# Mutational analysis of a nanobody designed against a Bacteroidaceae ferredoxin-domain protein

The target is a 4Fe-4S ferredoxin iron-sulfur binding domain-containing protein from Bacteroidaceae, possibly a single domain of it: MLLYFSGTGNSRWVANSLAKLLNERVCALLDVAARPSLFDLKEGEALGFVFPVYAWGPPVLVTDILAKLQAKQVPSYVYFVCTCGDDTGKTAAIFSRAVQEKGWMCRAGFSVIMPETYVCLPGFDVDPKDKERKKLREAVGRIEEIARYVAGRAEKEDCNEGGFPWVKSYLIRPLFNRFMTSAESFHVTAACISCGKCVTACPLQNVRLEKGRPVWGKDCAMCLSCYHHCPKHAVAYGNLTKKKGQYTLD

The starting nanobody has the sequence: QVQLQESGGGSVQAGGSLTLSCAASGYTDSHILEGWFRQAPGKENEGVAAIRGDGGGTTYADSVKGRFTISRDNAKDTVYLRMNSLKPEDTAIYYCASLTRDRDSGSTNVYWGQGTQVTVSS

The site combines a loop segment, Leu121 to Phe124, with a largely hydrophobic helical surface running from Val167 to Phe179. Its charged residues include Asp86, Glu116, Lys131, Lys168 and Arg178.

All structures and outcomes here are computed, with no laboratory measurement behind them. Each variant is compared with its parent, the best design so far, which stays in place unless a replacement is stated. Numbering is sequential along each chain rather than by an antibody scheme, and all mutations are in the nanobody.

## 1. Asp54Gly and Arg101Lys

Asp54 in CDR2 lies against the target's Pro122. Arg101 in CDR3 forms a salt bridge with Glu116, hydrogen-bonds to the Gly123 backbone and touches Phe124. The variant is predicted to bind more weakly than the parent. Its placement is uncertain; lysine may lack arginine's capacity for several simultaneous polar contacts, but losing Asp54 could also matter.

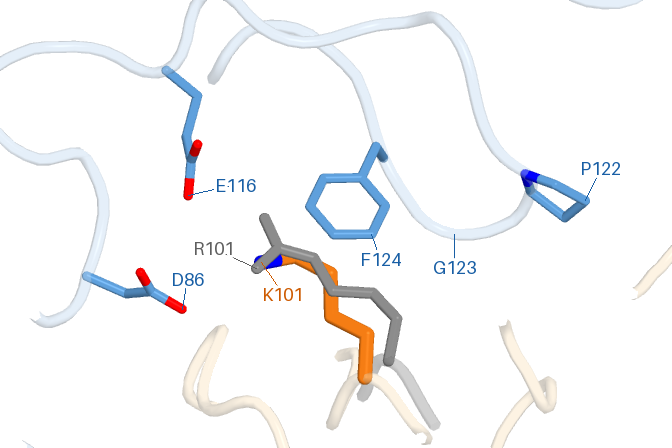
Arg101Lys near the target's Glu116, Gly123 and Phe124, with the old side chain gray, the new one orange and target residues blue. The close-ups each come from a single predicted structure, whose polar contacts are dashed; the text goes by what most predictions agree on, which may be fewer bonds.

## 2. Ser107Thr

Ser107 in CDR3 only grazes the target's Asp86. Computationally, the variant binds comparably to the parent. Threonine is equally peripheral, so its extra methyl group probably has little to meet.

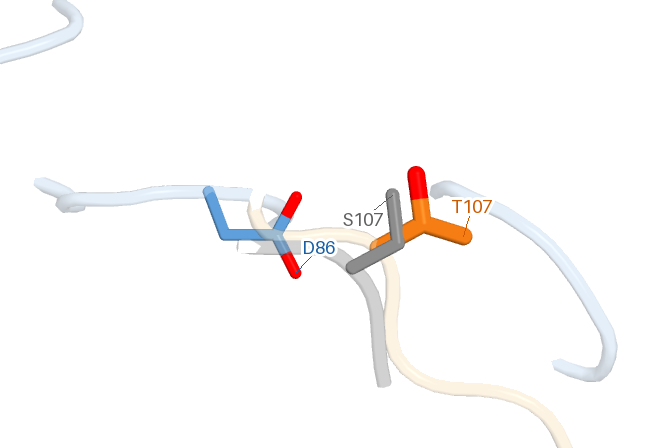
Ser107Thr beside the target's Asp86.

## 3. Arg52Tyr, Arg101His and Val110Tyr

Arg52 in CDR2 contacts the target's Phe179 and Met180, Arg101 pairs with Glu116, and Val110 in CDR3 sits against Phe164, Val167 and Lys168. Modelled binding is far weaker than the parent's. No reliable pose emerges. Histidine is short and mostly uncharged, and tyrosine may crowd valine's place, but the effects cannot be separated.

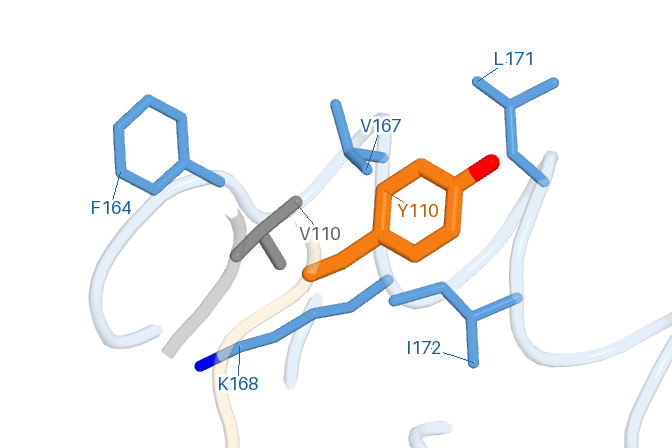
Val110Tyr among the target's Phe164, Val167 and Lys168.

## 4. Ile32Val

Ile32 in CDR1 rests on the target's Leu121 and Phe124. The prediction is an improved binder, which becomes the parent. Valine keeps both contacts, while the nanobody's Arg52 reaches Leu240 and its Thr108 trades packing against Lys168 for a hydrogen bond. The smaller side chain may let the surfaces settle together more comfortably.

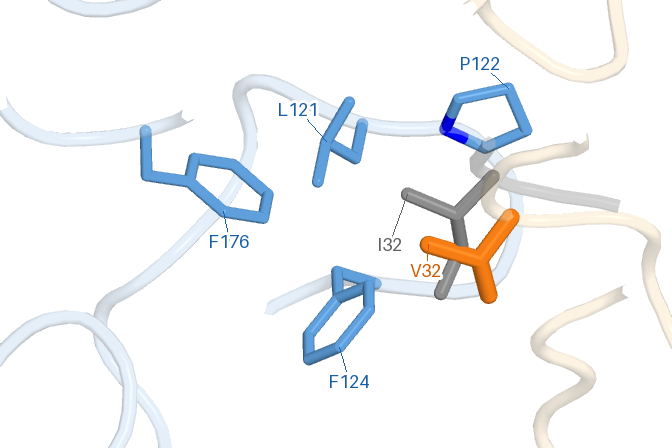
Ile32Val beside the target's Leu121 and Phe124.

## 5. Ser30Val and Leu33Phe

In CDR1, Ser30 skims the target's Gly123 and Leu33 contacts Phe176. The variant is predicted to bind more strongly than the parent and replaces it. Val30 covers Pro122 and Gly123, and Phe33 spans Ile172, Phe176 and Phe179. Both plausibly bury more nonpolar surface, though their shares are unknown.

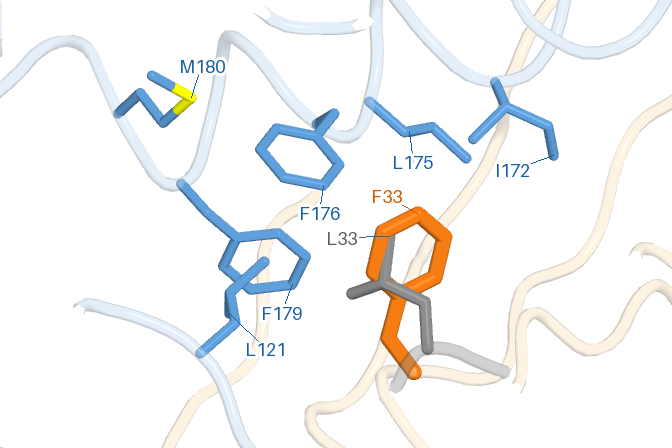
Leu33Phe near the target's Ile172, Phe176 and Phe179.

## 6. Phe33Leu, Arg101Asn and Ser107Arg

Phe33 lies on the target's helical surface, Arg101 engages Glu116, Gly123 and Phe124, and Ser107 brushes Asp86. Computationally, binding compares very unfavorably with the parent's. Leu33 has no stable contact, Asn101 retains only Gly123, and Arg107 forms no salt bridge. Losing aromatic packing and a charge pair together probably explains the decline.

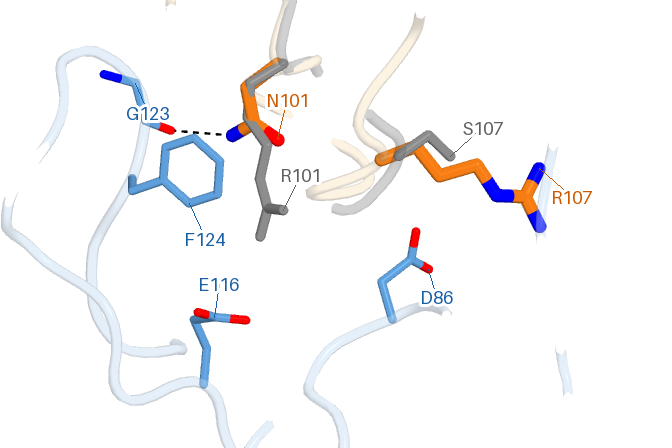
Arg101Asn and Ser107Arg near the target's Asp86, Glu116 and Gly123.

## 7. Phe33Asn and Arg52Asp

Phe33 covers the target's Ile172, Phe176 and Phe179; Arg52 touches Leu121, Phe179 and Leu240 and hydrogen-bonds to Asn239. Modelled binding falls far below the parent's. The pose is unresolved, but short polar side chains are probably costly to bury against so nonpolar a surface.

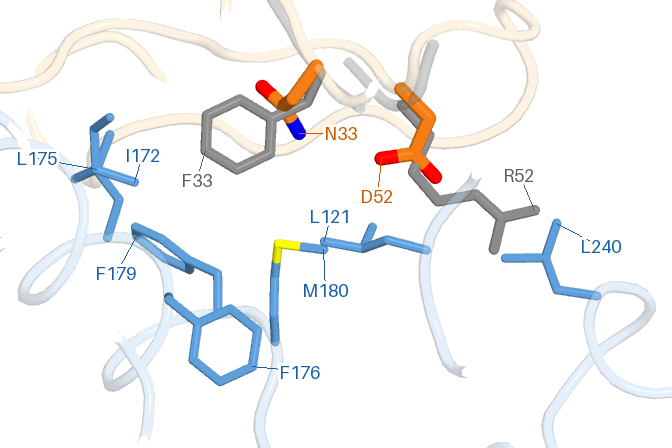
Arg52Asp and Phe33Asn near the target's Leu121, Phe176 and Phe179.

## 8. Val30Phe and Phe33Tyr

Val30 meets the target's Pro122 and Gly123, and Phe33 meets the helical surface. The prediction is a greatly impaired binder. Phe30 keeps only Gly123, and Tyr33 leaves its helical partners for Leu121. The nanobody's Phe37, Ala50 and Thr59 also lose contacts, suggesting that the added bulk, the hydroxyl or both disturb the fit.

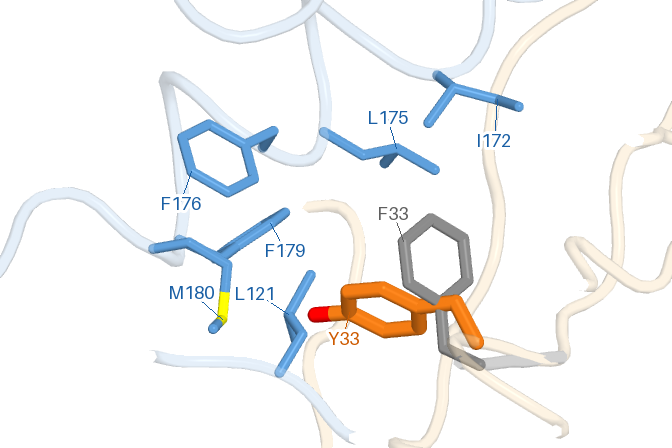
Phe33Tyr near the target's Leu121, Ile172, Phe176 and Phe179.

## 9. His31Leu, Arg52Thr and Arg103Thr

His31 in CDR1 grazes the target's Pro122, Arg52 contacts Leu121, Phe179, Asn239 and Leu240, and Arg103 in CDR3 has no lasting partner. The variant is predicted to bind more strongly and becomes the parent. Leu31 remains marginal, Thr52 keeps only Leu121, and Thr103 meets Gly123. The nanobody's Arg101 gains a salt bridge with Asp86, although Phe33 loses Phe179. Removing two long, charged side chains may ease the fit, but no single mutation can be credited.

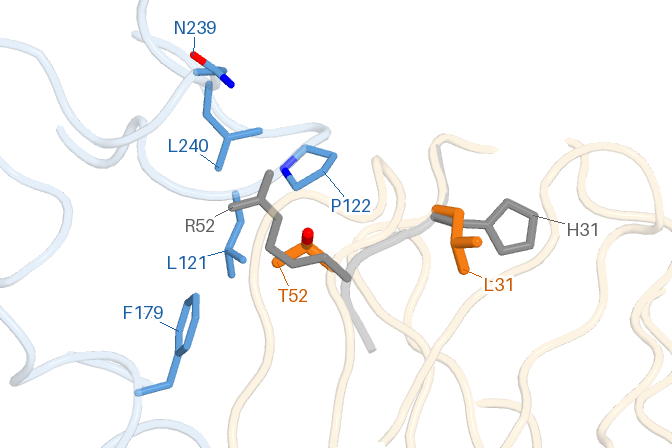
Arg52Thr and His31Leu near the target's Leu121, Pro122 and Phe179.

## 10. Leu31Asp, Thr52Tyr and Asp104Gly

Leu31 skims the target's Pro122, Thr52 touches Leu121, and Asp104 in CDR3 makes a backbone hydrogen bond to Lys131. Computationally, the variant binds less favorably than the parent. Asp31 stays marginal, Gly104 keeps the bond, and Tyr52 adds Pro122, Phe176, Phe179 and Leu240. The contacts do not explain the decline; more packing need not mean a better design.

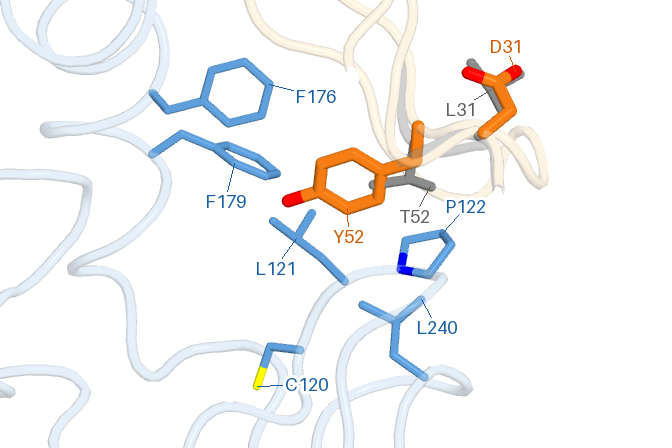
Thr52Tyr and Leu31Asp near the target's Leu121, Pro122, Phe176 and Phe179.

## 11. Val30Met, Ala50Tyr and Thr108Trp

Val30 rests on the target's Pro122 and Gly123, Ala50 in CDR2 brushes Leu175, and Thr108 in CDR3 hydrogen-bonds to Lys168. Modelled binding is far weaker than the parent's. No dependable pose is found. All three side chains grow, so crowding is a plausible cause.

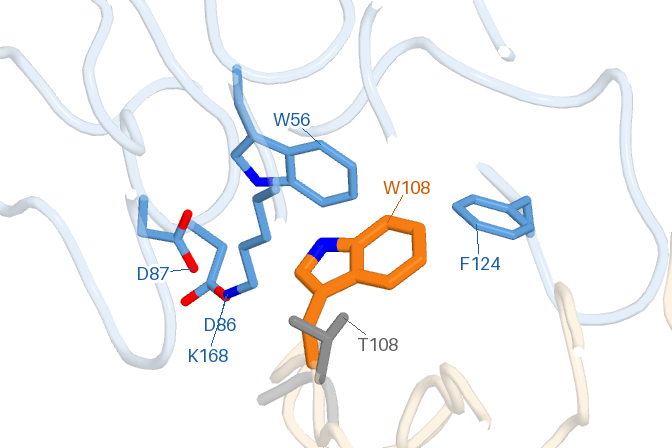
Thr108Trp near the target's Trp56, Asp86 and Lys168.

## 12. Val110Ser

Val110 nestles against the target's Phe164 and Val167. The prediction is an impaired binder. Serine scarcely reaches either, and the nanobody's Arg101 loses its salt bridge with Asp86. This single mutation suggests that nonpolar packing here helps hold CDR3 in place.

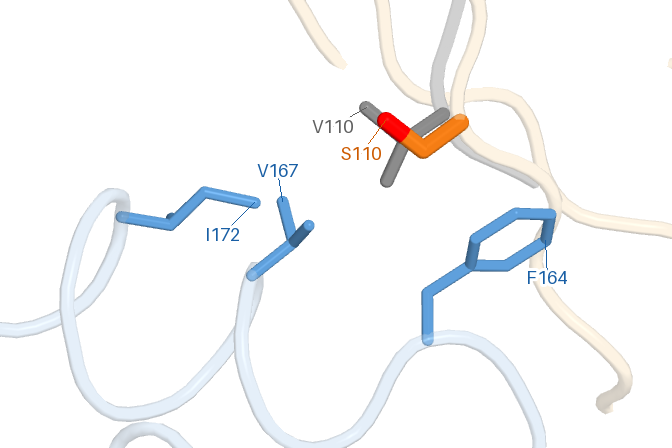
Val110Ser beside the target's Phe164 and Val167.

## 13. Val30Ile and Val32Asn

Together, Val30 and Val32 cover the target's loop from Leu121 to Phe124. The variant is predicted to bind much more weakly than the parent. Ile30 retains only Pro122, and Asn32 exchanges its packing for a hydrogen bond to the Pro122 backbone. The pose shifts and links to Asp86 and Lys131 disappear. The new bond probably cannot repay the lost hydrophobic contact.

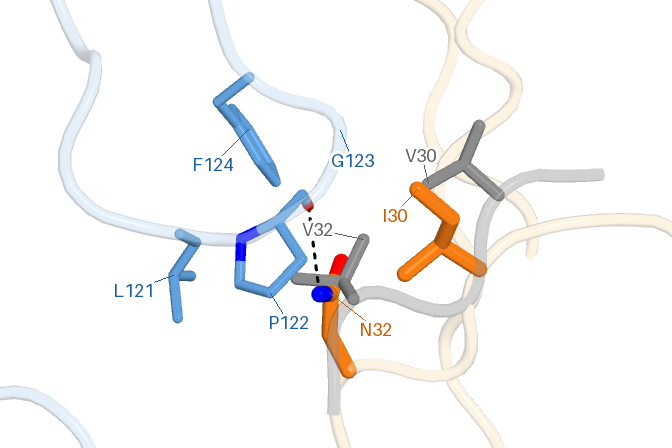
Val32Asn and Val30Ile along the target's Leu121, Pro122, Gly123 and Phe124.

## 14. Leu31Arg, Gly53Leu and Arg101Lys

Leu31 and CDR2's Gly53 graze the target's Pro122, while Arg101 binds Asp86 and the Gly123 backbone and touches Phe124. Computationally, the variant binds far less favorably than the parent. Arg31 and Leu53 find no steady partners. Lys101 pairs with Glu116 instead and lacks the backbone bond. Charge alone may be insufficient here, although replacing Gly53 could also strain CDR2.

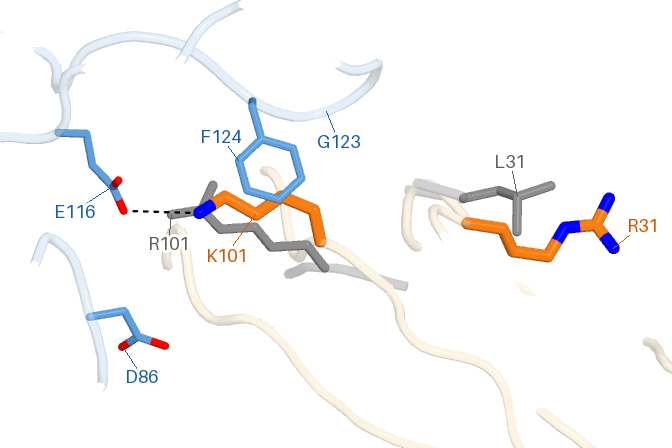
Arg101Lys and Leu31Arg, with the target's Asp86, Glu116, Gly123 and Phe124.

## 15. Val30Ser and Val32Ile

These mutations restore the starting residues where Val30 contacts the target's Pro122 and Gly123, and Val32 contacts Leu121 and Phe124. Modelled binding is weaker than the parent's. Ser30 only skims Gly123, Ile32 keeps both partners, and the salt bridge to Asp86 is lost. Valine appears to suit this loop, in agreement with variants 4 and 5.

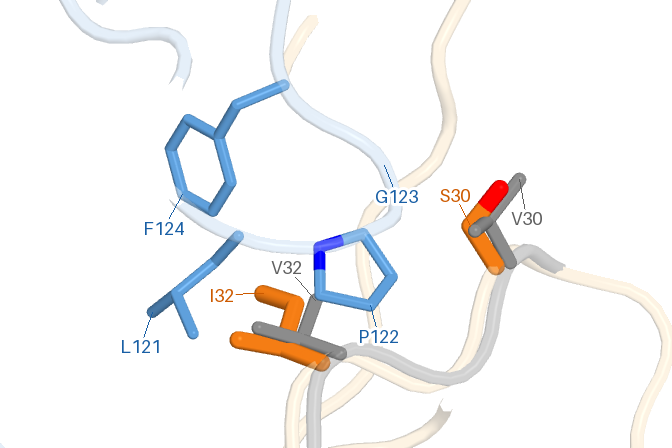
Val32Ile and Val30Ser along the target's loop from Leu121 to Phe124.

## 16. Phe33Leu, Gly53Leu and Asp104Tyr

Phe33 contacts the target's Ile172 and Phe176, Gly53 brushes Pro122, and the Asp104 backbone bonds to Lys131. The prediction is an impaired binder. Leu33 keeps only Phe176, Leu53 has no stable partner, and Tyr104 preserves the backbone bond. Reduced packing and another loss of the Asp86 salt bridge may outweigh new contacts with Arg178 and Lys168.

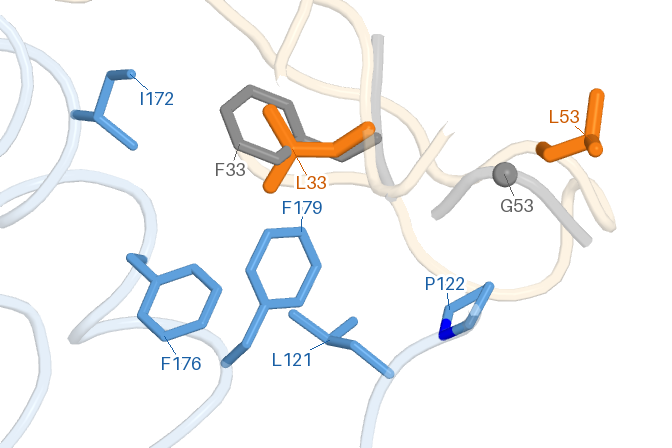
Phe33Leu and Gly53Leu near the target's Pro122, Ile172 and Phe176.

## 17. Thr52Gly and Gly57Phe

In CDR2, Thr52 touches the target's Leu121 and Gly57 lightly meets Phe179. The variant is predicted to bind more strongly than the parent and replaces it. Gly52 makes no steady contact, while Phe57 reaches Leu121, Phe176 and Phe179. Glycine may make room for the ring to bridge loop and helix, although neither mutation is tested alone.

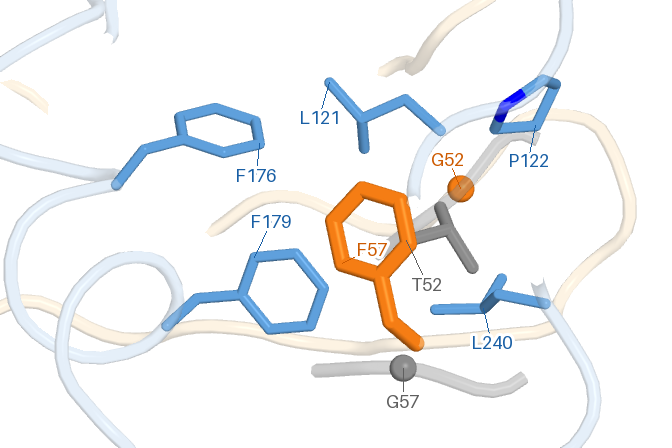
Gly57Phe and Thr52Gly near the target's Leu121, Phe176 and Phe179.

## The final design

Variant 17 is the best overall, with a confidently modelled interface and far stronger predicted binding than the start. It carries Ser30Val, His31Leu, Ile32Val, Leu33Phe, Arg52Gly, Gly57Phe and Arg103Thr.

Final sequence: QVQLQESGGGSVQAGGSLTLSCAASGYTDVLVFEGWFRQAPGKENEGVAAIGGDGGFTTYADSVKGRFTISRDNAKDTVYLRMNSLKPEDTAIYYCASLTRDTDSGSTNVYWGQGTQVTVSS

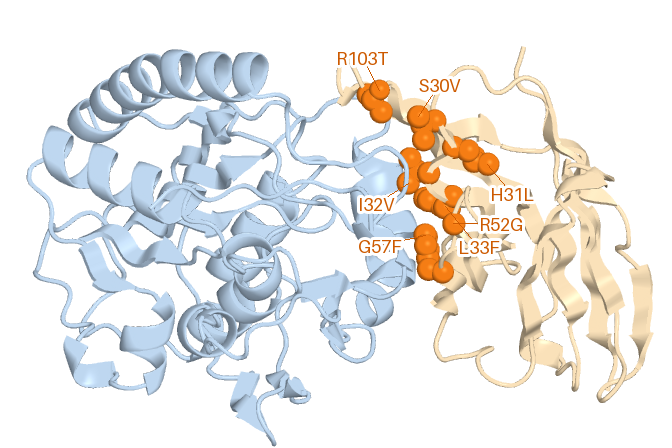
The final complex, with the target pale blue, the nanobody pale orange and side chains differing from the start as orange spheres.

## What the target wants

The predictions favor closely fitted hydrophobic side chains: valines at nanobody positions 30 and 32 against the target's Leu121 to Phe124 loop, Phe33 against Ile172 and Phe176, and Phe57, paired with a small residue at 52, across Leu121, Phe176 and Phe179. Val110 covers Phe164 and Val167, while the unmutated framework residues Phe37 and Trp112 flank Leu171.

Among polar contacts, they favor Arg101, which joins an acidic target residue to the Gly123 backbone; every variant replacing it fares worse, though each carries other mutations. The nanobody's Asp62, Thr108 and Asp104 backbone add links to Arg178, Lys168 and Lys131, respectively.

The predictions disfavor polar residues at 32, 33 and 110 and, less certainly because these changes come in combinations, larger side chains at 30, 50, 53 and 108 or tyrosine at 52.